A surface crowded with aspartate and glutamate, interspersed with nonpolar and aromatic side chains, poses a mixed chemical problem: a binder has to cover it while accommodating groups that water already solvates well. The site here belongs to a DUF7716 domain-containing protein from Paenibacillus, and a 70-residue minibinder meets it with two helices. All structures are computed models of the complex, and all outcomes are predictions drawn from them rather than measurements.

Target: MNPHQQHIVDLHEKGELQHAQFDHFVELLPVMNKIENQWLYLNVKKWEQNPLATPIYYFNEDWLNELEYQGGTITNAREDIFPDWVDDHAIQTWLELATFEDIIDILSNTGQTPTPEMMVIAINYYYEYDAFLEYDDVVARMDNH

Starting binder: GKEELEEILAELEATHNELVKIKKELKKLKAENSGDSELSAEIQEMIYRVIQAGAAVMAEIRKVEEALAQ

The predicted pose of the binder on its target:
């Protein structure tokens, strides 16, 4: 874990984690089983173009609700709420952190380590179909792509 | 009715949260027993089953949410 990731985990352990930002989905991997389940937000169009260049936002739900009560949030056309200091106003709810972890856990179930490309395939499949892919399923899809 | 669906939704959400906690505990237990390959494989099977159960609960949550939106 890098210092940013370690700081997020430390805040969670103290009960002080309010929000976090990750440069892309790979930065979630060492953290995902160490912090509380919350909705992840991202810009879906950026994700579709380049997952490794798409920031991911994490907000504690109770903290976000209190921020909304104080008038510090934006509401998008989907009725998603996020802090008004987020520069990208096209972000939206994407996956719960626990779901993101489940996708990776199933993909890795046989002990084989997936690549980031394989993870993207499995994530996109789940996002569209509400279904998990295993490692060999993704390999087969890459061969037929 | 609506009141019954809201009560069911709350129970399903609580169940899903417990499954998430159970998965975290199983992953910790697997890491603690990484030197025992037979036990690690049994724990991995439990993790797989908990993930599948969580997905089934989430599917029921979505059905209840759709019913409430009508």
């Amino acid at each position: 874990m890098n210092p940013h990731q370690q700081h997020i985990v430390d805040l969670h352990e103290k009960g002080e984690l309010q929000h976090a930002q990750f440069d892309h989905f790979v930065e979630l991997l060492p953290v995902m089983n160490k912090i509380e389940n919350q909705w992840l937000y991202l810009n879906v169009k950026k994700w579709e173009q380049n997952p490794l260049a798409t920031p991911i936002y994490y907000f504690n739900e109770d903290w976000l609700n209190e921020l909304e009560y104080q008038g510090g949030t934006i509401t998008n056309a989907r009725e998603d709420i996020f802090p008004d200091w987020v520069d990208d106003h096209a972000i939206q709810t994407w996956l719960e952190l626990a779901t993101f972890e489940d996708i990776i856990d199933i993909l890795s179930n046989t002990g084989q380590t997936p690549t980031p490309e394989m993870m993207v395939i499995a994530i996109n499949y789940y996002y569209e179909y509400d279904a998990f892919l295993e490692y060999d399923d993704v390999v087969a899809r890459m061969d037929n792509h | 009715g609506k009141e019954e669906l809201e009560e069911i939704l709350a129970e399903l959400e609580a169940t899903h949260n417990e499954l998430v906690k159970i998965k975290k505990e199983l992953k910790k237990l697997k890491a603690e027993n990484s030197g025992d390959s037979e036990l690690s494989a049994e724990i991995q099977e439990m993790i797989y089953r908990v993930i599948q159960a969580g997905a089934a609960v989430m599917a029921e949550i979505r059905k209840v949410e759709e019913a409430l939106a009508q």

The starting binder is the first reference, the running best on which each trial is built and against which it is judged. Its first helix sets Lys23 and Lys27 against an acidic target helix bearing Glu101, Asp102 and Asp105. Its second helix packs Tyr48, Ile51 and Ala55 around target Ile106 and Phe132.

Trial 1 combines Lys24→Thr and Lys27→Leu in the first helix and gives a far poorer predicted binder. In the reference, Lys24 hydrogen-bonds to the backbone of target Ile35, and Lys27 forms salt bridges with target Glu101 and Asp105. The variant cannot be placed reliably on the target, and this trial does not separate the two edits.

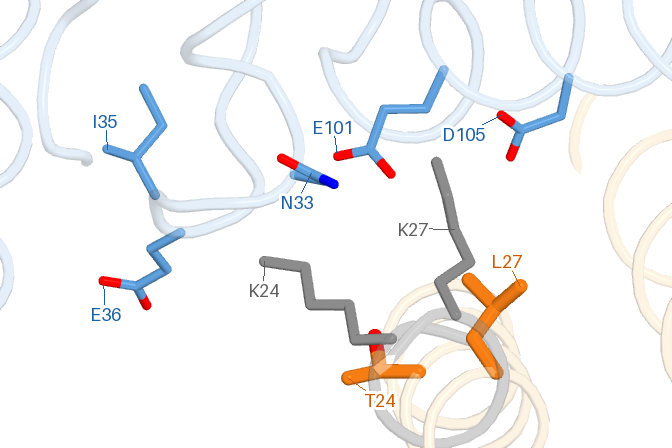
Lys24→Thr and Lys27→Leu, with old side chains in gray, new ones in orange, and target Ile35, Glu101 and Asp105 in blue. These views use one predicted model apiece and draw its polar contacts as dashes; the text counts only contacts that most of the models share.

Trial 2, Glu65→Met in the second helix, is predicted to be neutral. Neither side chain holds a steady contact with the target. A few contacts come and go elsewhere, and the edit is not kept.

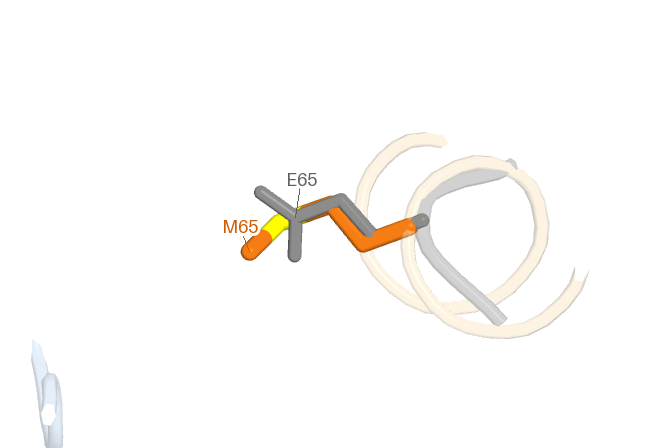
Glu65→Met, with the old binder laid onto the new pose.

Trial 3, Arg62→Lys in the second helix, scores above the reference and replaces it. Arginine both packs against target Asp130 and pairs with its charge, whereas lysine keeps just the salt bridge. These contacts do not explain the gain.

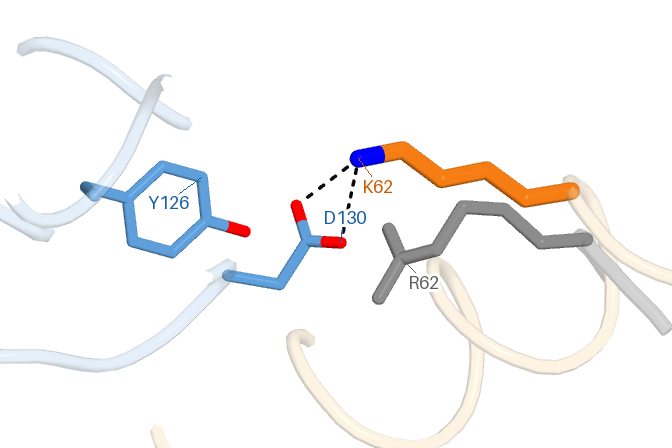
Arg62→Lys beside target Tyr126 and Asp130.

Trial 4 makes Lys27→Leu alone, and the edit is predicted to be strongly deleterious. Leucine loses both salt bridges to target Glu101 and Asp105 and finds no lasting contact of its own. This edit could by itself account for trial 1, probably because it takes a countercharge away from the acidic helix.

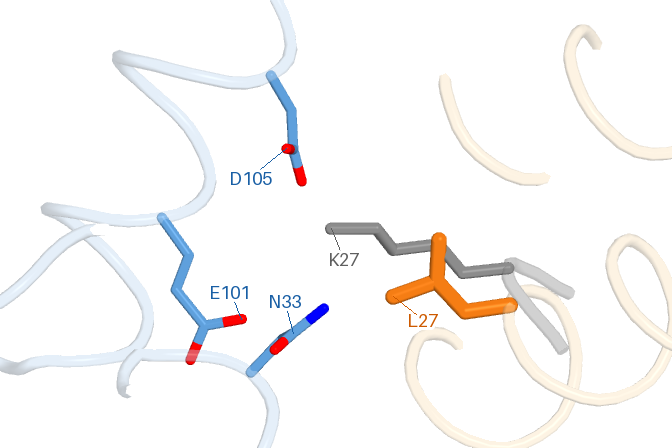
Lys27→Leu with target Asn33, Glu101 and Asp105.

Trial 5 pairs Lys23→Tyr with Ile51→Asp and scores far below the reference. Lys23 ordinarily bridges target Glu101, Asp102 and Asp105, while Ile51 lies against target Asp102, Asp105, Ile106 and Phe132. No dependable pose emerges for the variant. Removing a cation and adding an anion beside these acids could each be costly.

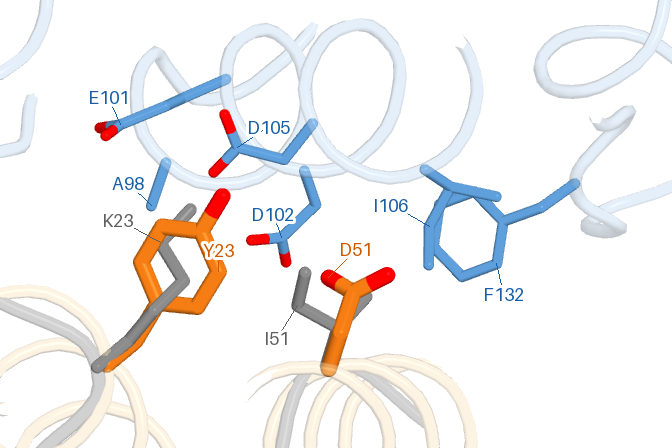
Lys23→Tyr and Ile51→Asp laid onto the earlier pose, with target Glu101, Asp102, Asp105, Ile106 and Phe132.

Trial 6, Lys27→Gln with Gln52→Arg, yields a poorer predicted binder. Gln27 offers a hydrogen bond to target Glu101 in place of the salt bridges. On the second helix, Gln52 only grazes target Ile106 and Phe132, while Arg52 pairs with target Glu134. The new ion pair apparently does not make up for those lost, though neither edit is tested alone.

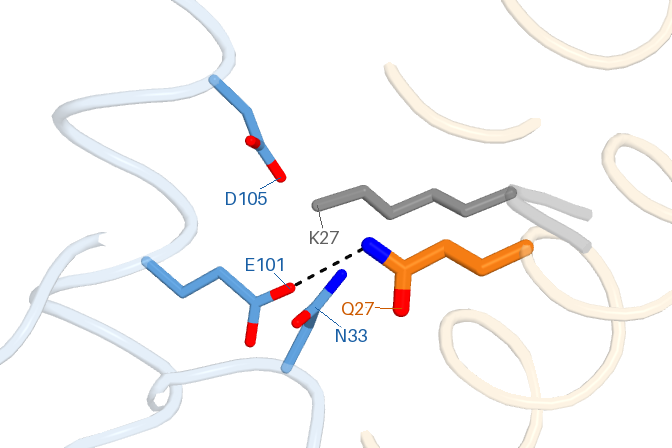
Lys27→Gln with target Asn33, Glu101 and Asp105.

In trial 7, Ile51→Arg is predicted to be strongly deleterious. Isoleucine's packing gives way to a complex too uncertain to interpret. A cation might seem suited to target Asp102 and Asp105, but this position also faces target Ile106 and Phe132, where burying a long, charged side chain is probably expensive.

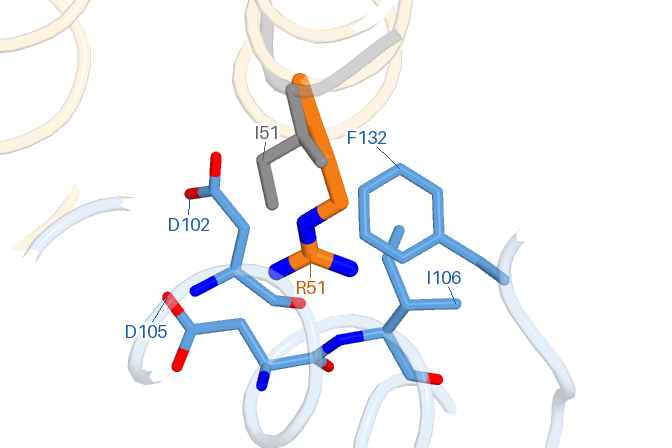
Ile51→Arg laid onto the earlier pose, with target Asp102, Asp105, Ile106 and Phe132.

Trial 8, Ile51→Trp, scores far below the reference. Again the binder has no reliable placement. Tryptophan is largely nonpolar but much bulkier than isoleucine, which suggests that shape matters as well as hydrophobicity in the space beside target Ile106 and Phe132.

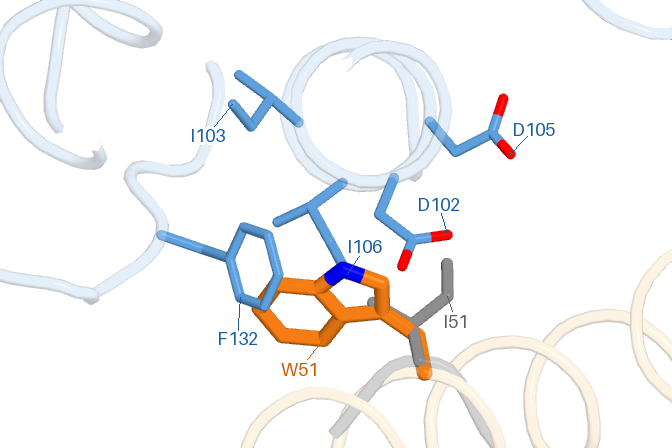
Ile51→Trp laid onto the earlier pose, with target Asp102, Ile103, Asp105, Ile106 and Phe132.

Trial 9 joins Tyr48→Glu to Lys62→Arg, and the result is a poorer predicted binder. Tyr48 rests on target Ile106 and hydrogen-bonds to target Glu134. Glu48 keeps the first contact but trades the second for packing and a hydrogen bond with target Asn109. Arg62 retains the bridge to target Asp130, yet it undoes trial 3, so the decline cannot be assigned to Glu48 alone.

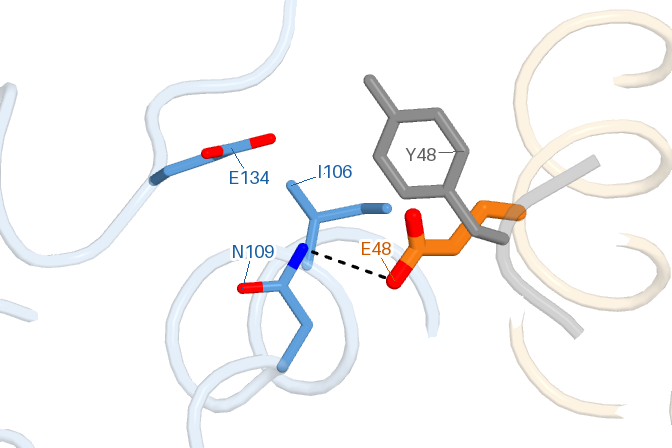
Tyr48→Glu with target Ile106, Asn109 and Glu134.

Trial 10, Lys27→Glu, is predicted to be deleterious. A carboxylate now sits close to target Glu101 and Asp105, presumably turning attraction into repulsion. The contacts leave unexplained why reversing the charge costs less than leucine does.

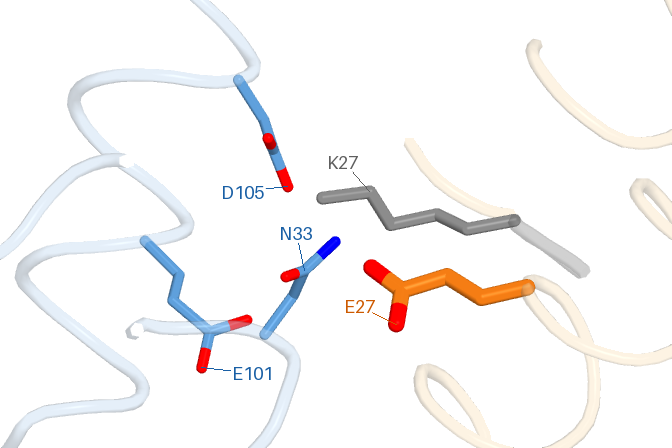
Lys27→Glu with target Asn33, Glu101 and Asp105.

Trial 11, Gln44→Ser in the second helix, scores about level with the reference and is not kept. The hydrogen bond to target Asn109 disappears, as does the one from binder Tyr48 to target Glu134. Both therefore appear dispensable.

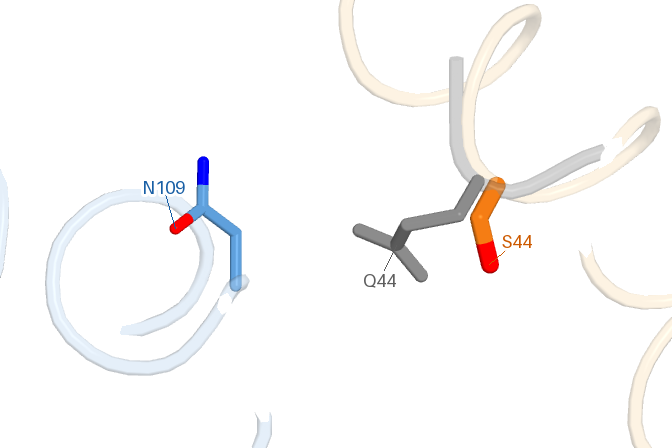
Gln44→Ser beside target Asn109.

With Lys27→Tyr, trial 12 produces a far poorer predicted binder. Tyrosine hydrogen-bonds to target Asp105, but the salt bridges to that residue and target Glu101 are gone. A neutral donor seems an inadequate substitute for lysine's charge.

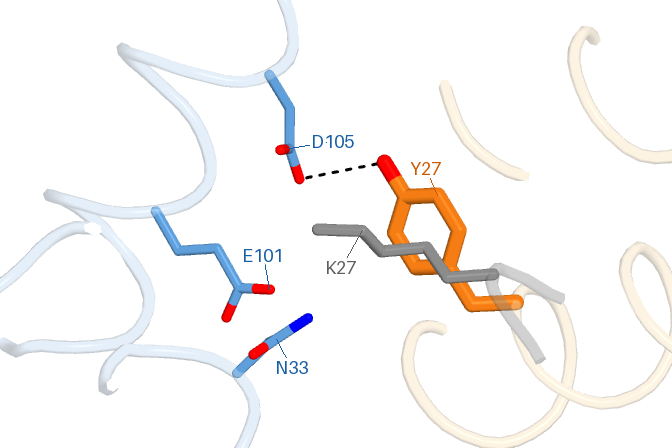
Lys27→Tyr with target Asn33, Glu101 and Asp105.

Trial 13, Gln44→Tyr, is predicted to be strongly deleterious. Tyrosine preserves the hydrogen bond to target Asn109 and adds packing against it. Binder Tyr48 loses its bond to target Glu134, but that also happens without penalty in trial 11, so the contacts offer no clear cause.

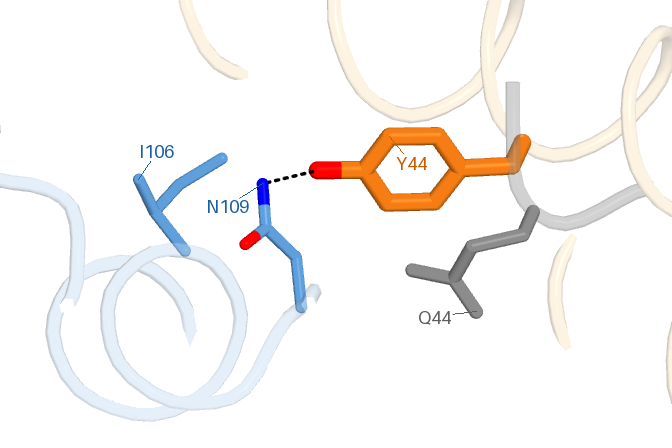
Gln44→Tyr beside target Ile106 and Asn109.

Trial 14 makes Lys27→Arg and Ile51→Met together and scores far below the reference. Arg27 bridges target Asp102 as well as Glu101 and Asp105, while binder Lys23 loses its bridges to the latter two. Met51 still touches target Asp102 and Ile106 but no longer Asp105 or Phe132. Competition between the cations, looser packing, or both may be responsible.

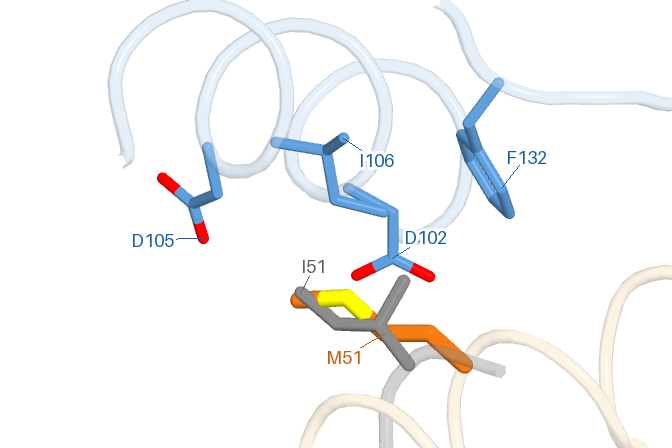
Ile51→Met with target Asp102, Asp105, Ile106 and Phe132.

In trial 15, Ile51→His gives a far poorer predicted binder. The variant settles into no trustworthy pose. A flat, polar ring plausibly cannot reproduce the fit of branched isoleucine against target Ile106 and Phe132.

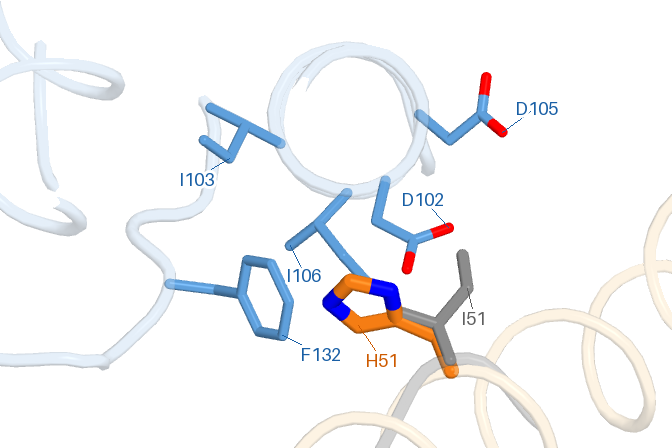
Ile51→His laid onto the earlier pose, with target Asp102, Ile103, Asp105, Ile106 and Phe132.

Trial 16, His16→Phe in the first helix with Met58→Ala in the second, scores far above the reference, and both edits are carried forward. His16 only brushes target Asn37 and Glu96, whereas Phe16 packs against target Glu96 and Ala98. Position 58 stays in marginal contact, shifting from target Glu96 to Thr99 and Tyr126. Binder Glu13 and Asn17 gain hydrogen bonds to target Trp39 and Asn37, respectively, although Glu13 also approaches the like charge of target Glu96. Meanwhile, binder Lys23 loses its bridge to target Asp105, and Lys24 its bond to target Ile35. The phenyl ring and the smaller alanine may together let the binder seat better, but their shares are unknown.

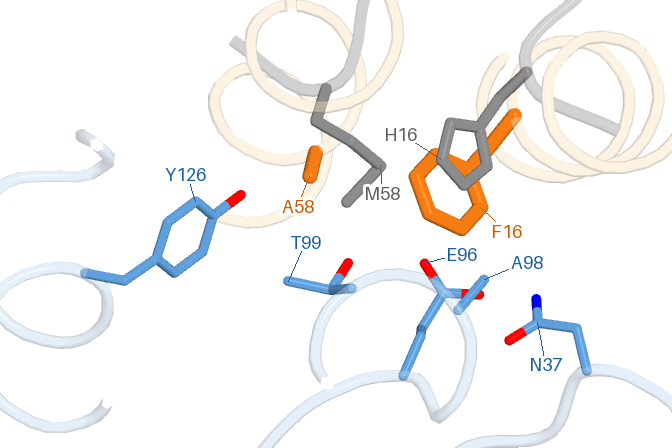
His16→Phe and Met58→Ala with target Asn37, Glu96, Ala98, Thr99 and Tyr126.

Trial 17, Asn17→Tyr in the first helix, is predicted to be strongly deleterious. The hydrogen bond to target Asn37 is lost, tyrosine makes no stable contact in return, and binder Glu13 lets go of target Trp39. The small amide appears to help hold this stretch of helix in place.

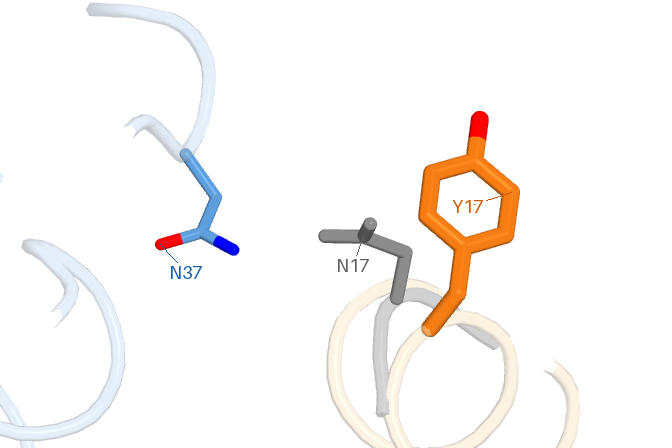
Asn17→Tyr beside target Asn37.

Trial 18 applies Glu65→Met to the current reference, giving a better predicted binder that is kept. Glu65 makes only glancing contact with target Trp39, while methionine's flexible, nonpolar chain packs against target Trp39 and Thr93. Binder Ala69 also comes to rest on target Arg78. The same edit is neutral in trial 2, so the intervening edits probably bring this patch within reach.

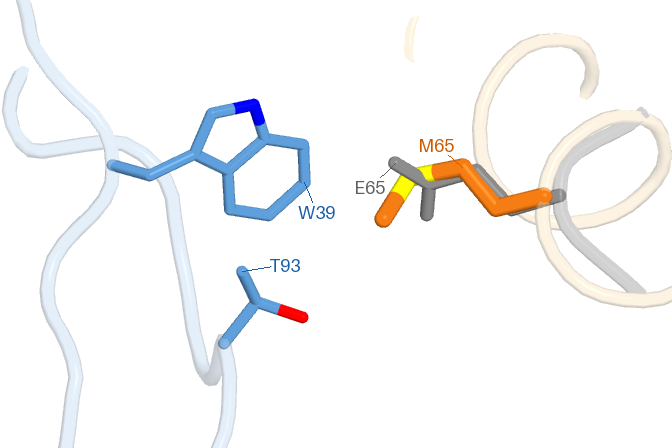
Glu65→Met beside target Trp39 and Thr93.

The trial 18 design is the best of the series. It carries His16→Phe, Met58→Ala, Arg62→Lys and Glu65→Met, has a confidently modelled interface, and is a far better predicted binder than the start.

Final binder: GKEELEEILAELEATFNELVKIKKELKKLKAENSGDSELSAEIQEMIYRVIQAGAAVAAEIKKVMEALAQ

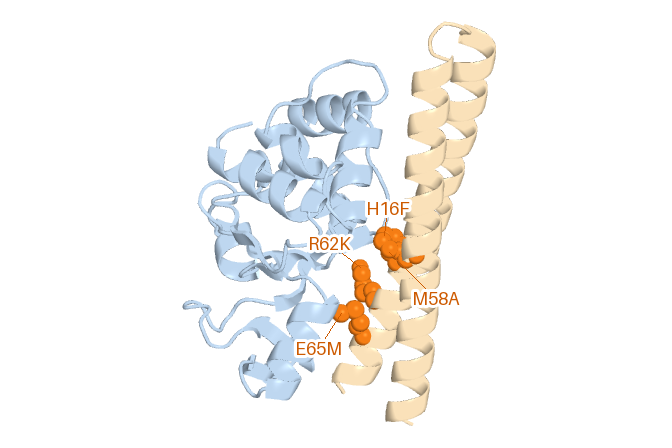
The whole final complex, with the target in pale blue, the binder in pale orange, and side chains that differ from the start as orange spheres.

Against this target, the predictions favor lysines facing the acids: binder Lys23 and Lys27 at the target's Glu101, Asp102 and Asp105 cluster, and Lys62 at target Asp130. They favor a compact, branched isoleucine at binder position 51, against target Ile106 and Phe132. Further along, they favor Phe16 over target Glu96 and Ala98 in combination with a small Ala58, the amide of Asn17 for target Asn37, and, in that setting, nonpolar Met65 on target Trp39. They argue against neutral or acidic side chains at binder position 27, charged or aromatic ones at 51, and tyrosine at 17 or 44.